# Shaping a minibinder against a bacterial polyketide cyclase

A histidine offers a polar foothold among the largely hydrophobic side chains of this site on a bacterial polyketide cyclase. Facing it is a 77-residue minibinder with four helices. The structures here are computed rather than measured, and every effect on binding is a prediction drawn from them.

Target sequence: MKNLSTEIVIAASPEKIWEVLLNFAEYPEWNPFIKIEGKPVVGTHLKNTMMLEGRSPQIFKPELLVVDAPNELRWLGKLFVSGLFDGEHYFLLEPIDEQHTRLVHGENFRGILVGILMKMIGENTRNSFERMNVALKRRVEEGQ

Starting binder: MTEPERRFYEKARKLSKSGLRRLLRLFELGKKDPDFLLVLFFGGADENADDDEVEGDDPVSPEFNAALEILRELIAQ

Computed backbone of the complex, before any changes:
């Protein structure tokens, strides 16, 4: 199993960050490249739309695995069938103190394509996670 | 065929022709523009994803090109 993990410190409580993270309807106002539609209910599938500049929208439907407010949001995406490339995407909110929270934003990978895809686009993926982290931080801190 | 290529072949040959064509299309887009593959890291691939036209070459790995050739061969069978 391979892992990609990023972190950022956000000057807010986990509850304030969670409110923004789970407010899928407002994602177009702050998220640089993804829209999310659906109910935040474990076992259901979200409809995620990736919107990259100059490219057609890409739609995918990951399964929610964990919705543990205000601590953890986690979903599972598969490339057609299990075992090709399975991505378990997570957001963890870890309190540092009363005014600061560490966001851990990462993904666990399984499947026969993991080595190839991580070598090919792993840095681009890390950069994209970090861009989302910065955008979330800004949205949360500016809304306080 | 290397062991990783054989494992990929064995998994991919169990997909339907429709699944193989969709996977090949995703990989062809990713070869031209690797950012198309970001979708895999945010929730997988949707069989209804729209196609784009992309110009230019990209510097992909030999392993990725080998996977492309395997998919093309399976589709041709």
């Amino acid at each position: 199993m391979k892992n990609l993990s990023t972190e950022i410190v956000i000057a807010a409580s986990p509850e304030k960050i969670w409110e923004v993270l789970l407010n899928f309807a407002e994602y177009p106002e702050w998220n640089p490249f993804i829209k999310i539609e659906g109910k935040p209910v474990v076992g259901t599938h979200l409809k995620n739309t990736m919107m990259l500049e100059g490219r057609s929208p890409q739609i995918f439907k990951p399964e929610l695995l964990v919705v543990d407010a205000p601590n953890e949001l986690r979903w599972l995406g598969k490339l057609f069938v299990s075992g090709l490339f399975d991505g378990e995407h997570y957001f963890l909110l870890e309190p540092i103190d009363e005014q600061h929270t560490r966001l851990v934003h990462g993904e666990n990978f399984r499947g026969i394509l993991v080595g190839i895809l991580m070598k090919m686009i792993g840095e681009n993926t890390r950069n994209s996670f970090e861009r989302m982290n910065v955008a979330l931080k800004r949205r949360v801190e500016e809304g306080q | 065929m290397t062991e990783p290529e054989r494992r990929f072949y064995e998994k991919a040959r169990k997909l339907s022709k429709s699944g193989l064509r969709r996977l090949l299309r995703l990989f062809e887009l990713g070869k031209k523009d690797p950012d198309f593959l970001l979708v895999l890291f945010f929730g997988g691939a949707d069989e209804n994803a729209d196609d784009d036209e992309v110009e230019g070459d990209d510097p992909v790995s030999p392993e990725f090109n080998a996977a492309l050739e395997i998919l093309r061969e399976l589709i041709a069978q």

All mutations are in the binder. Each mutant is built on the running best, initially the starting binder, and compared with it.

## 1. Phe41Pro

Q: In helix 3, Phe41 lies against the target's Phe85, Phe109, Leu117, Met118, Ile121 and Thr125, its backbone hydrogen-bonded to His89. What does proline do here?

A: The modelled interaction stays about the same, and the starting binder remains the running best. Proline keeps the His89 bond and touches Phe109, Ile121 and Thr125, suggesting that the aromatic ring is dispensable.

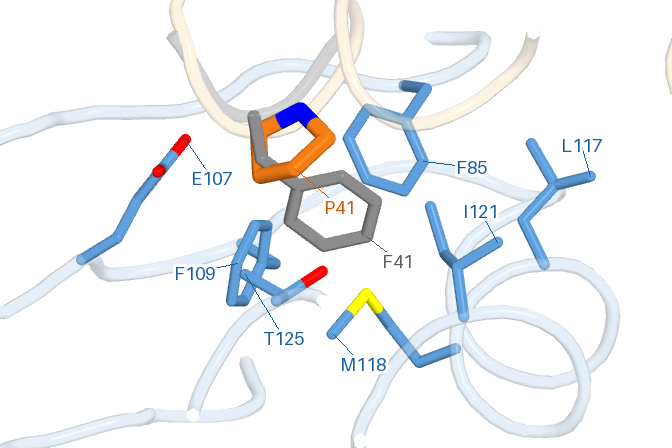
Phe41Pro, with the old side chain in gray, the new one in orange and target residues, including Phe85, Phe109 and Ile121, in blue. In every panel, a dashed line is a polar contact in that particular model; the text goes by what most predictions agree on, which may be fewer bonds.

## 2. Phe36Tyr

Q: Phe36, also in helix 3, rests on the target's Arg55 and Gln58. Does adding a hydroxyl matter?

A: The modelled interaction gets much stronger, making this the running best. Tyr36 stays on Arg55, its backbone hydrogen-bonds to Gln58, and binder Val39 reaches target Met50. A ring with a polar tip may suit these polar neighbours, though no bond from the hydroxyl itself explains the gain.

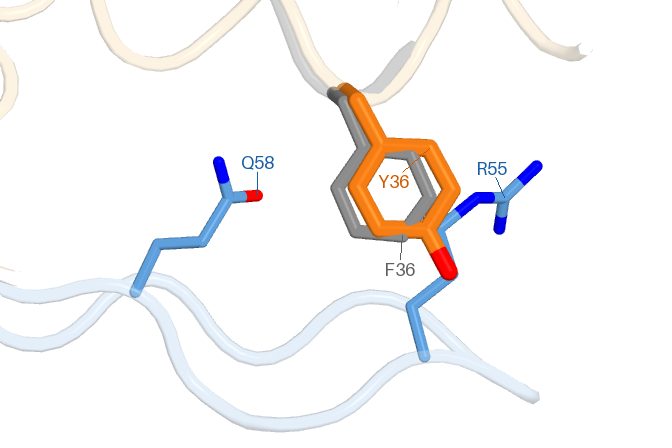
Phe36Tyr beside target Arg55 and Gln58.

## 3. Gly19Glu

Q: Gly19 in helix 2 only grazes target Phe80. What happens with glutamate?

A: Little changes in the modelled interaction, so the running best stands. Glu19 leans on Phe80, but a charged side chain probably gains little from an aromatic surface.

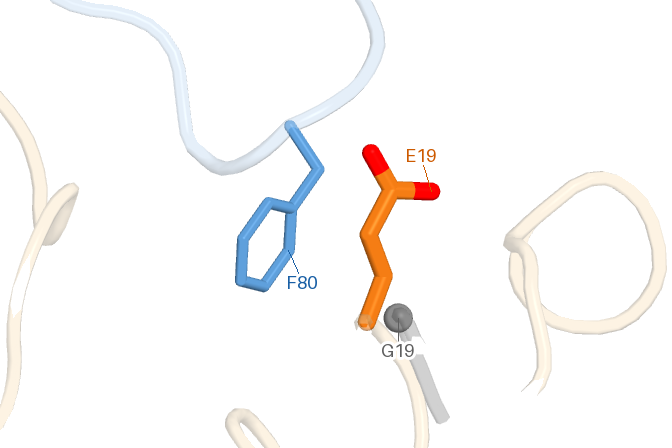
Gly19Glu next to target Phe80.

## 4. Asp35Gly

Q: Asp35 in helix 3 forms a salt bridge with target Arg55 and a hydrogen bond with Asn124. How does glycine compare?

A: The modelled interaction becomes far weaker, and aspartate stays. Glycine merely brushes Leu52 and Arg55. Losing both polar links is the likely cause, and glycine may also loosen the helix.

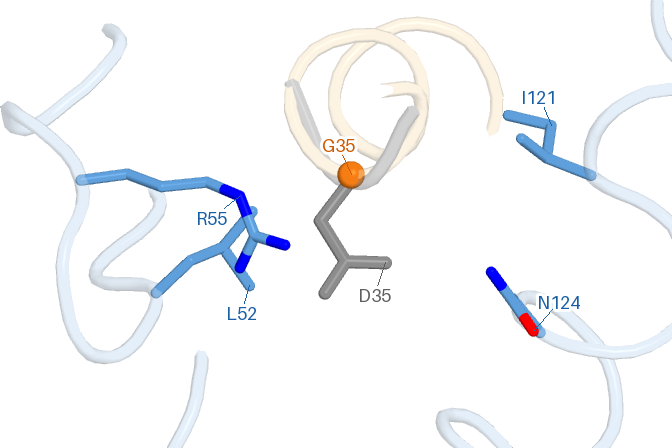
Asp35Gly with target Leu52, Arg55, Ile121 and Asn124.

## 5. Leu23Phe

Q: Leu23 in helix 2 meets Leu79 and Phe80 on a target loop. What if it becomes phenylalanine?

A: A much weaker modelled interaction leaves the running best unchanged. The ring keeps both partners and adds Leu84, but binder Lys11 and Leu15 each lose a contact, and Tyr36 loses its bond to target Gln58. In this setting, the added bulk may shift how the binder sits.

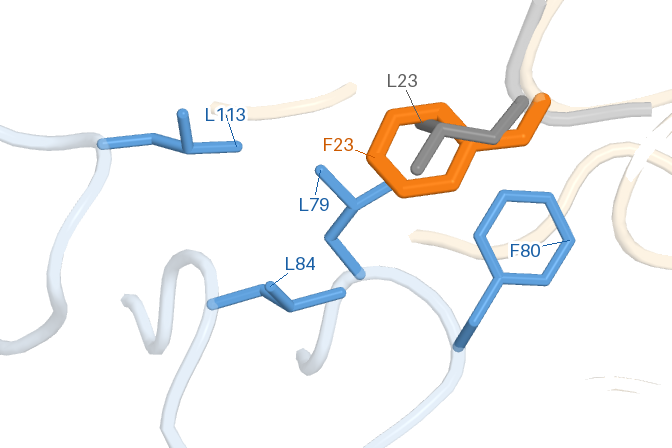
Leu23Phe among target Leu79, Phe80, Leu84 and Leu113.

## 6. Leu23Phe/Asp35Glu/Val39Pro

Q: On the target, Leu23 touches Leu79 and Phe80, Asp35 holds Arg55 and Asn124, and Val39 of helix 3 covers Met50, Gln58 and Phe60. How do phenylalanine, glutamate and proline fare in their places?

A: Together they weaken the modelled interaction greatly and are set aside. Phe23 again adds Leu84, Glu35 keeps the Asn124 bond without the salt bridge, and Pro39 misses Phe60. Any of the three could contribute.

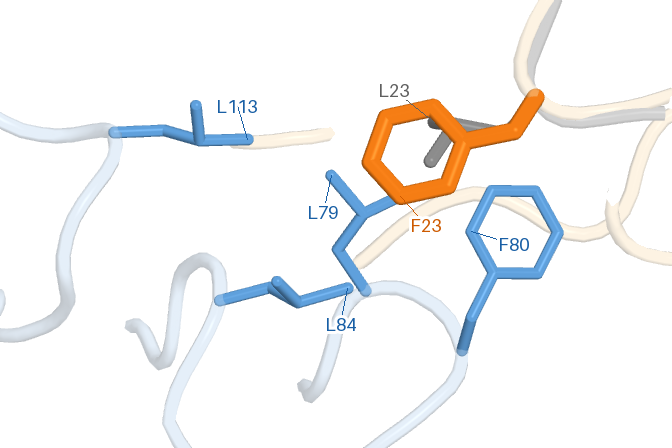
Leu23Phe in the triple mutant, near target Leu79, Phe80 and Leu84.

## 7. Gly19Glu/Asp58Val

Q: Gly19 hardly reaches target Phe80, and the loop residue Asp58 has no lasting target contact. What comes of glutamate and valine here?

A: The modelled interaction strengthens, and both mutations enter the running best. Glu19 rests on Phe80, while Val58 skims target Met120 and binder Val60 settles against it. Since Gly19Glu alone changes little, the more hydrophobic loop plausibly helps, though Asp58Val is never tested alone.

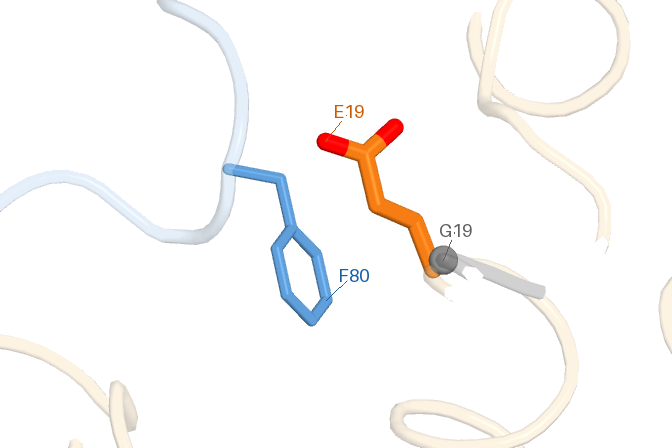
Gly19Glu in the double mutant, with target Phe80.

## 8. Pro4Phe/Leu23Phe/Phe41Pro

Q: Pro4 in helix 1 has no regular partner, Leu23 touches target Leu79 and Phe80, and Phe41 occupies the patch around target Phe109. What if the first two become phenylalanine and the third proline?

A: The result is a stronger modelled interaction, and all three carry forward. Phe4 reaches target Leu113, Phe23 adds Leu84, and Pro41 contacts Phe85, Phe109, Ile121 and Thr125 while keeping the His89 bond. Singly, in earlier backgrounds, Leu23Phe is very costly and Phe41Pro neutral, so either Phe4 or the combined fit may be responsible.

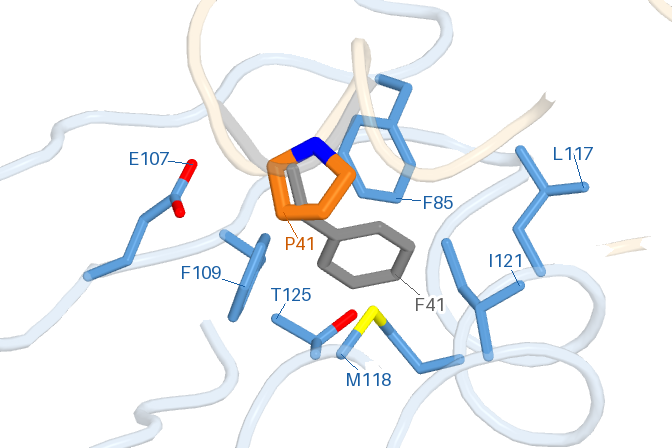
Phe41Pro in the triple mutant, with target Phe85, Phe109, Ile121 and Thr125.

## 9. Leu38Met

Q: Leu38 in helix 3 sits against target Met50, Asn124 and Thr125. Does methionine make a difference?

A: The modelled interaction holds roughly level, and leucine is retained. Met38 keeps those partners and adds Ile121, so one sizeable hydrophobic side chain seems able to replace another.

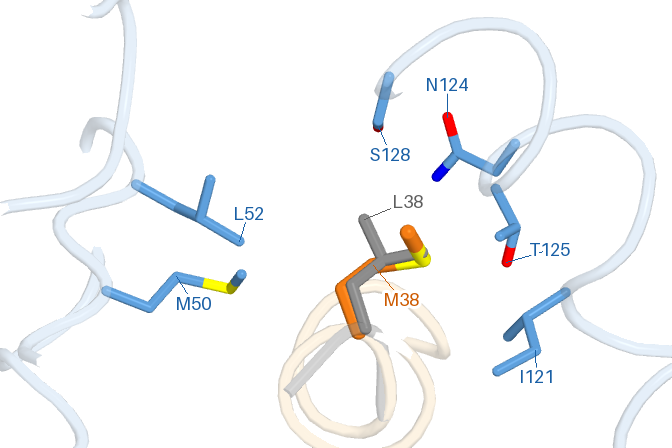
Leu38Met amid target Met50, Ile121, Asn124 and Thr125.

## 10. Glu19Met/Leu38Lys/Glu47Asn

Q: Glu19 touches target Phe80, Leu38 meets Met50, Asn124 and Thr125, and the loop residue Glu47 pairs backbones with Ile59. What follows from methionine, lysine and asparagine, respectively?

A: The modelled interaction weakens, and none is kept. Met19 stays on Phe80, and Asn47 bonds to the target backbone at Pro57 and Ile59. Lys38 retains only Asn124 and lies near target Arg131, so lost packing and charge repulsion are plausible, though unisolated, causes.

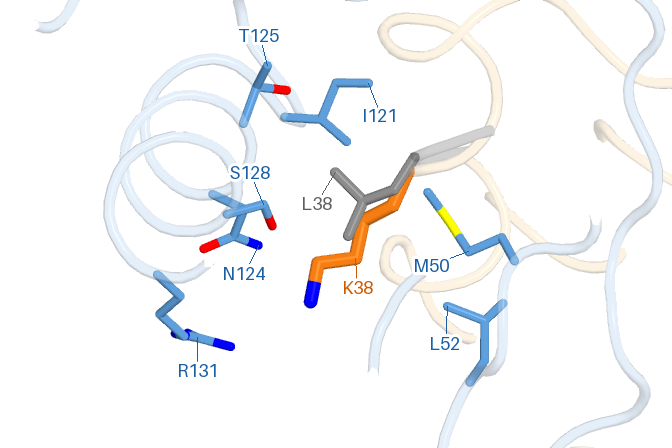
Leu38Lys with target Met50, Asn124, Thr125 and Arg131.

## 11. Tyr36Phe/Leu38Val/Asp46Val

Q: Tyr36 engages target Arg55 and Gln58, Leu38 spans Met50, Asn124 and Thr125, and the loop residue Asp46 bonds to Ile59 and Lys61. What do a phenylalanine and two valines bring?

A: They give a weaker modelled interaction and are dropped. Phe36 lacks the Gln58 bond, Val38 reaches only Ile121, and Val46 trades its backbone bond and salt bridge for contact with Gln58. Binder Asp35 also loses Arg55. Undoing Phe36Tyr probably contributes, given mutant 2.

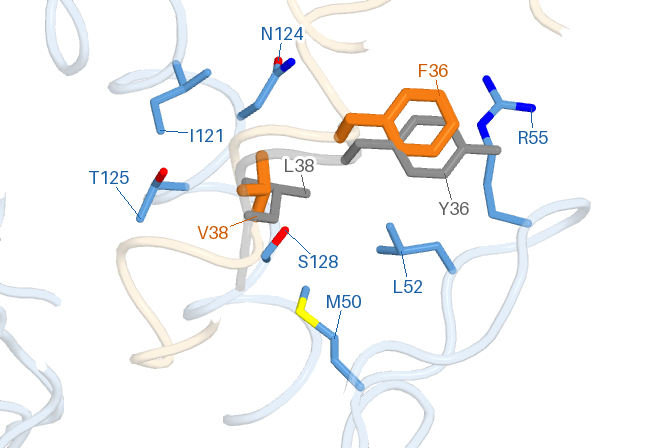
Leu38Val and Tyr36Phe near target Met50, Arg55, Ile121 and Asn124.

## 12. Phe27Trp/Asp33Trp/Val39Phe

Q: Phe27 in helix 2 touches target Leu79 and Leu117, the loop residue Asp33 pairs with Arg55, and Val39 covers Met50, Gln58 and Phe60. How do two tryptophans and a phenylalanine compare?

A: The modelled interaction is far weaker, so the running best holds. Trp27 meets Leu113 and Leu117, Trp33 lies on Leu52 and Arg55, and Phe39 keeps only Met50. Arg55 loses its salt bridges to both binder positions 33 and 35, which, along with possible crowding, may explain the decline.

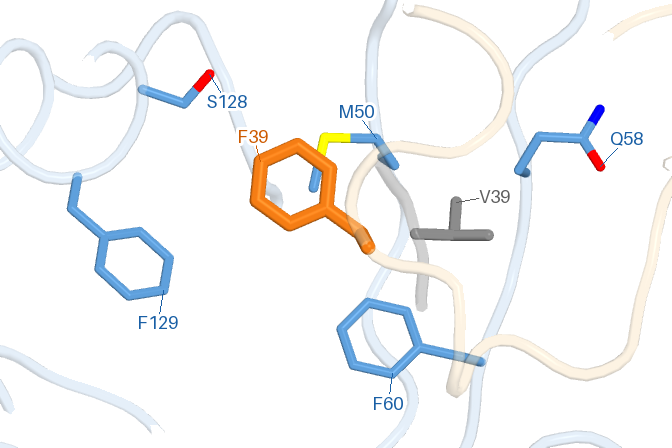
Val39Phe facing target Met50, Gln58 and Phe60.

## 13. Phe4Trp/Gly43Pro

Q: Phe4 rests on target Leu113, while Gly43, just past helix 3, lightly brushes Phe60, Trp75, Gly77 and their neighbours. What is the effect of tryptophan and proline?

A: This pair weakens the modelled interaction and is not adopted. Trp4 keeps Leu113, adds Ile116 and bonds to the backbone of Ile112, while Pro43 meets Phe80. Proline may distort a closely fitted turn, but the two effects cannot be separated.

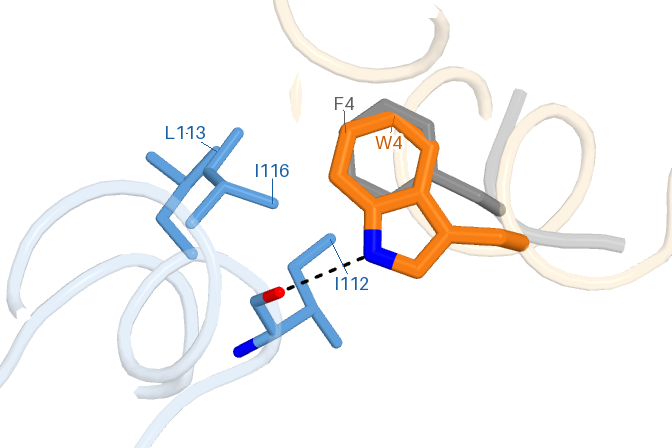
Phe4Trp alongside target Ile112, Leu113 and Ile116.

## 14. Tyr36Gln

Q: Tyr36 lies on target Arg55, with its backbone bonded to Gln58. What happens with glutamine?

A: The modelled interaction gets weaker, and tyrosine stays. Gln36 preserves both contacts, so they do not explain the difference. A flat ring may support the arginine better than a flexible chain does.

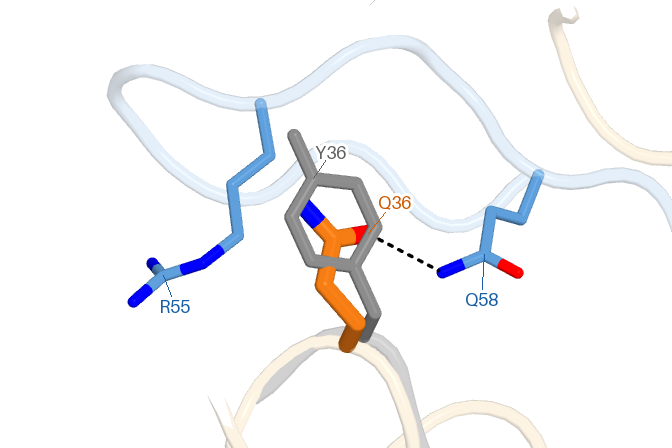
Tyr36Gln with target Arg55 and Gln58.

## 15. Asp46Pro/Phe64Tyr

Q: Asp46 has a backbone bond to target Ile59 and a salt bridge to Lys61, while Phe64 in helix 4 touches Leu117 and Met120. How do proline and tyrosine fare?

A: There is no clear change in the modelled interaction, and neither is carried forward. Tyr64 keeps both partners, whereas Pro46 only skims Ile59 and Phe80. New contacts from nearby binder residues Ala45 and Glu47 may offset the lost bonds.

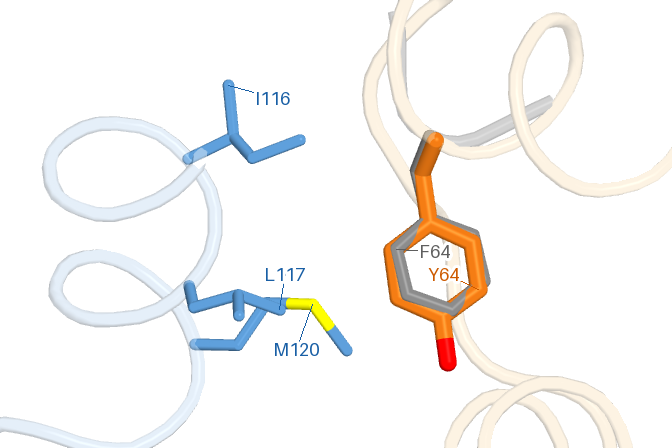
Phe64Tyr beside target Ile116, Leu117 and Met120.

## 16. Leu26Ala

Q: Leu26 in helix 2 makes only glancing contact with target Gln58 and Leu79. What does shortening it to alanine do?

A: It makes the modelled interaction much weaker, so leucine remains. Ala26 has no persistent target contact, and binder Phe27, Tyr36 and Leu38 lose their links to Leu79, Gln58 and Met50, respectively. Leu26 may brace the helices that present those residues.

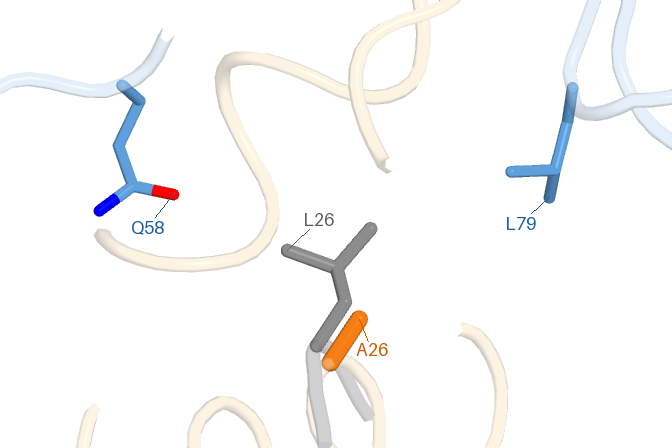
Leu26Ala near target Gln58 and Leu79.

## 17. Leu15Met/Gly44Glu

Q: In the binder's loops, Leu15 touches target Phe80 and Val81, and Gly44 grazes Phe60, Gly77 and Lys78. What if they become methionine and glutamate?

A: The modelled interaction weakens sharply, and both are discarded. Met15 keeps only Phe80, while Glu44 contacts Lys78 and pairs backbones with Lys61. Binder Leu38, Val39 and Pro41 each lose a hydrophobic partner, so a side chain at 44 may displace helix 3, although Leu15Met could share the blame.

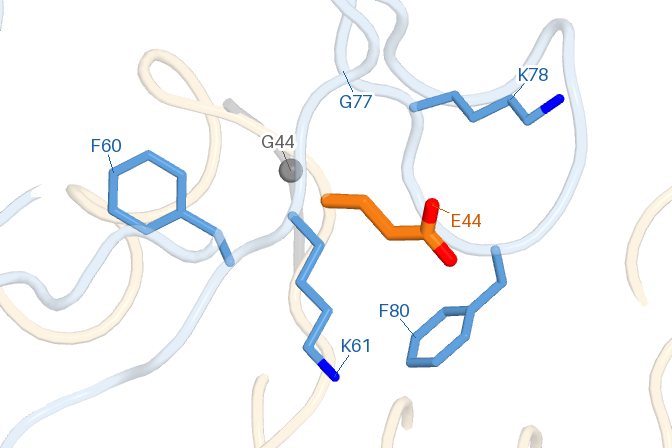
Gly44Glu among target Phe60, Lys61, Gly77 and Lys78.

## 18. Phe4Trp/Phe42Ile

Q: Phe4 touches target Leu113, and Phe42 of helix 3 nestles among Phe33, Ile34, Met50, Phe60, His89, Ser128 and Phe129. What do tryptophan and isoleucine do in their places?

A: The modelled interaction comes out weaker, leaving the running best intact. Trp4 again adds Ile112 and Ile116. Ile42 keeps a backbone bond to target Trp75 but lies against only Ile34, Met50 and Phe60. An underfilled pocket is a plausible cause, though Phe4Trp may also cost something.

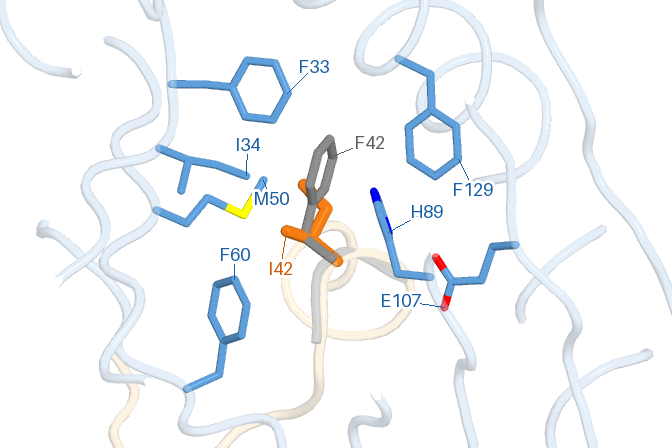
Phe42Ile with target Phe33, Ile34, Met50, Phe60, His89 and Phe129.

## What this target wants from a binder

The best design overall is mutant 8, which differs from the start by Pro4Phe/Gly19Glu/Leu23Phe/Phe36Tyr/Phe41Pro/Asp58Val. Its modelled interaction is much stronger than the starting binder's, and its interface is predicted with confidence.

Final binder: MTEFERRFYEKARKLSKSELRRFLRLFELGKKDPDYLLVLPFGGADENADDDEVEGDVPVSPEFNAALEILRELIAQ

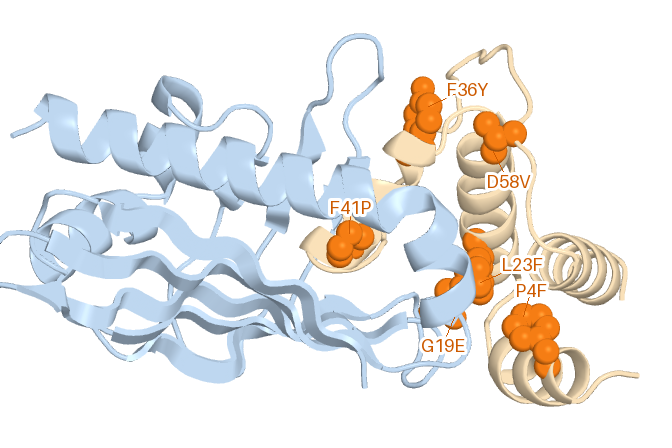
The whole final complex, with the target in pale blue, the binder in pale orange and side chains that differ from the start as orange spheres.

The predictions favor an interface centred on binder helix 3. On its polar side, they prefer Asp35 for the target's Arg55 and Asn124, and tyrosine over phenylalanine or glutamine at 36. On its hydrophobic side, they accept leucine or methionine at 38 and either proline or phenylalanine at 41, where the backbone bonds to target His89. A compact Val39 and an aromatic Phe42 also appear preferred, on evidence from combined mutations.

Around this core, the predictions favor keeping Leu26 as a likely brace and giving hydrophobic cover to the target's Leu79, Phe80, Leu113 and Met120. Context matters, since binder Phe23 is favored only when it arrives with Phe4 and Pro41.

They argue against stripping the side chains at 26 or 35 and, less directly, against a positive charge at 38, extra bulk at 33 and 39, or replacing the glycines at 43 and 44. An added local contact is often accompanied by a weaker modelled interaction when contacts elsewhere are lost.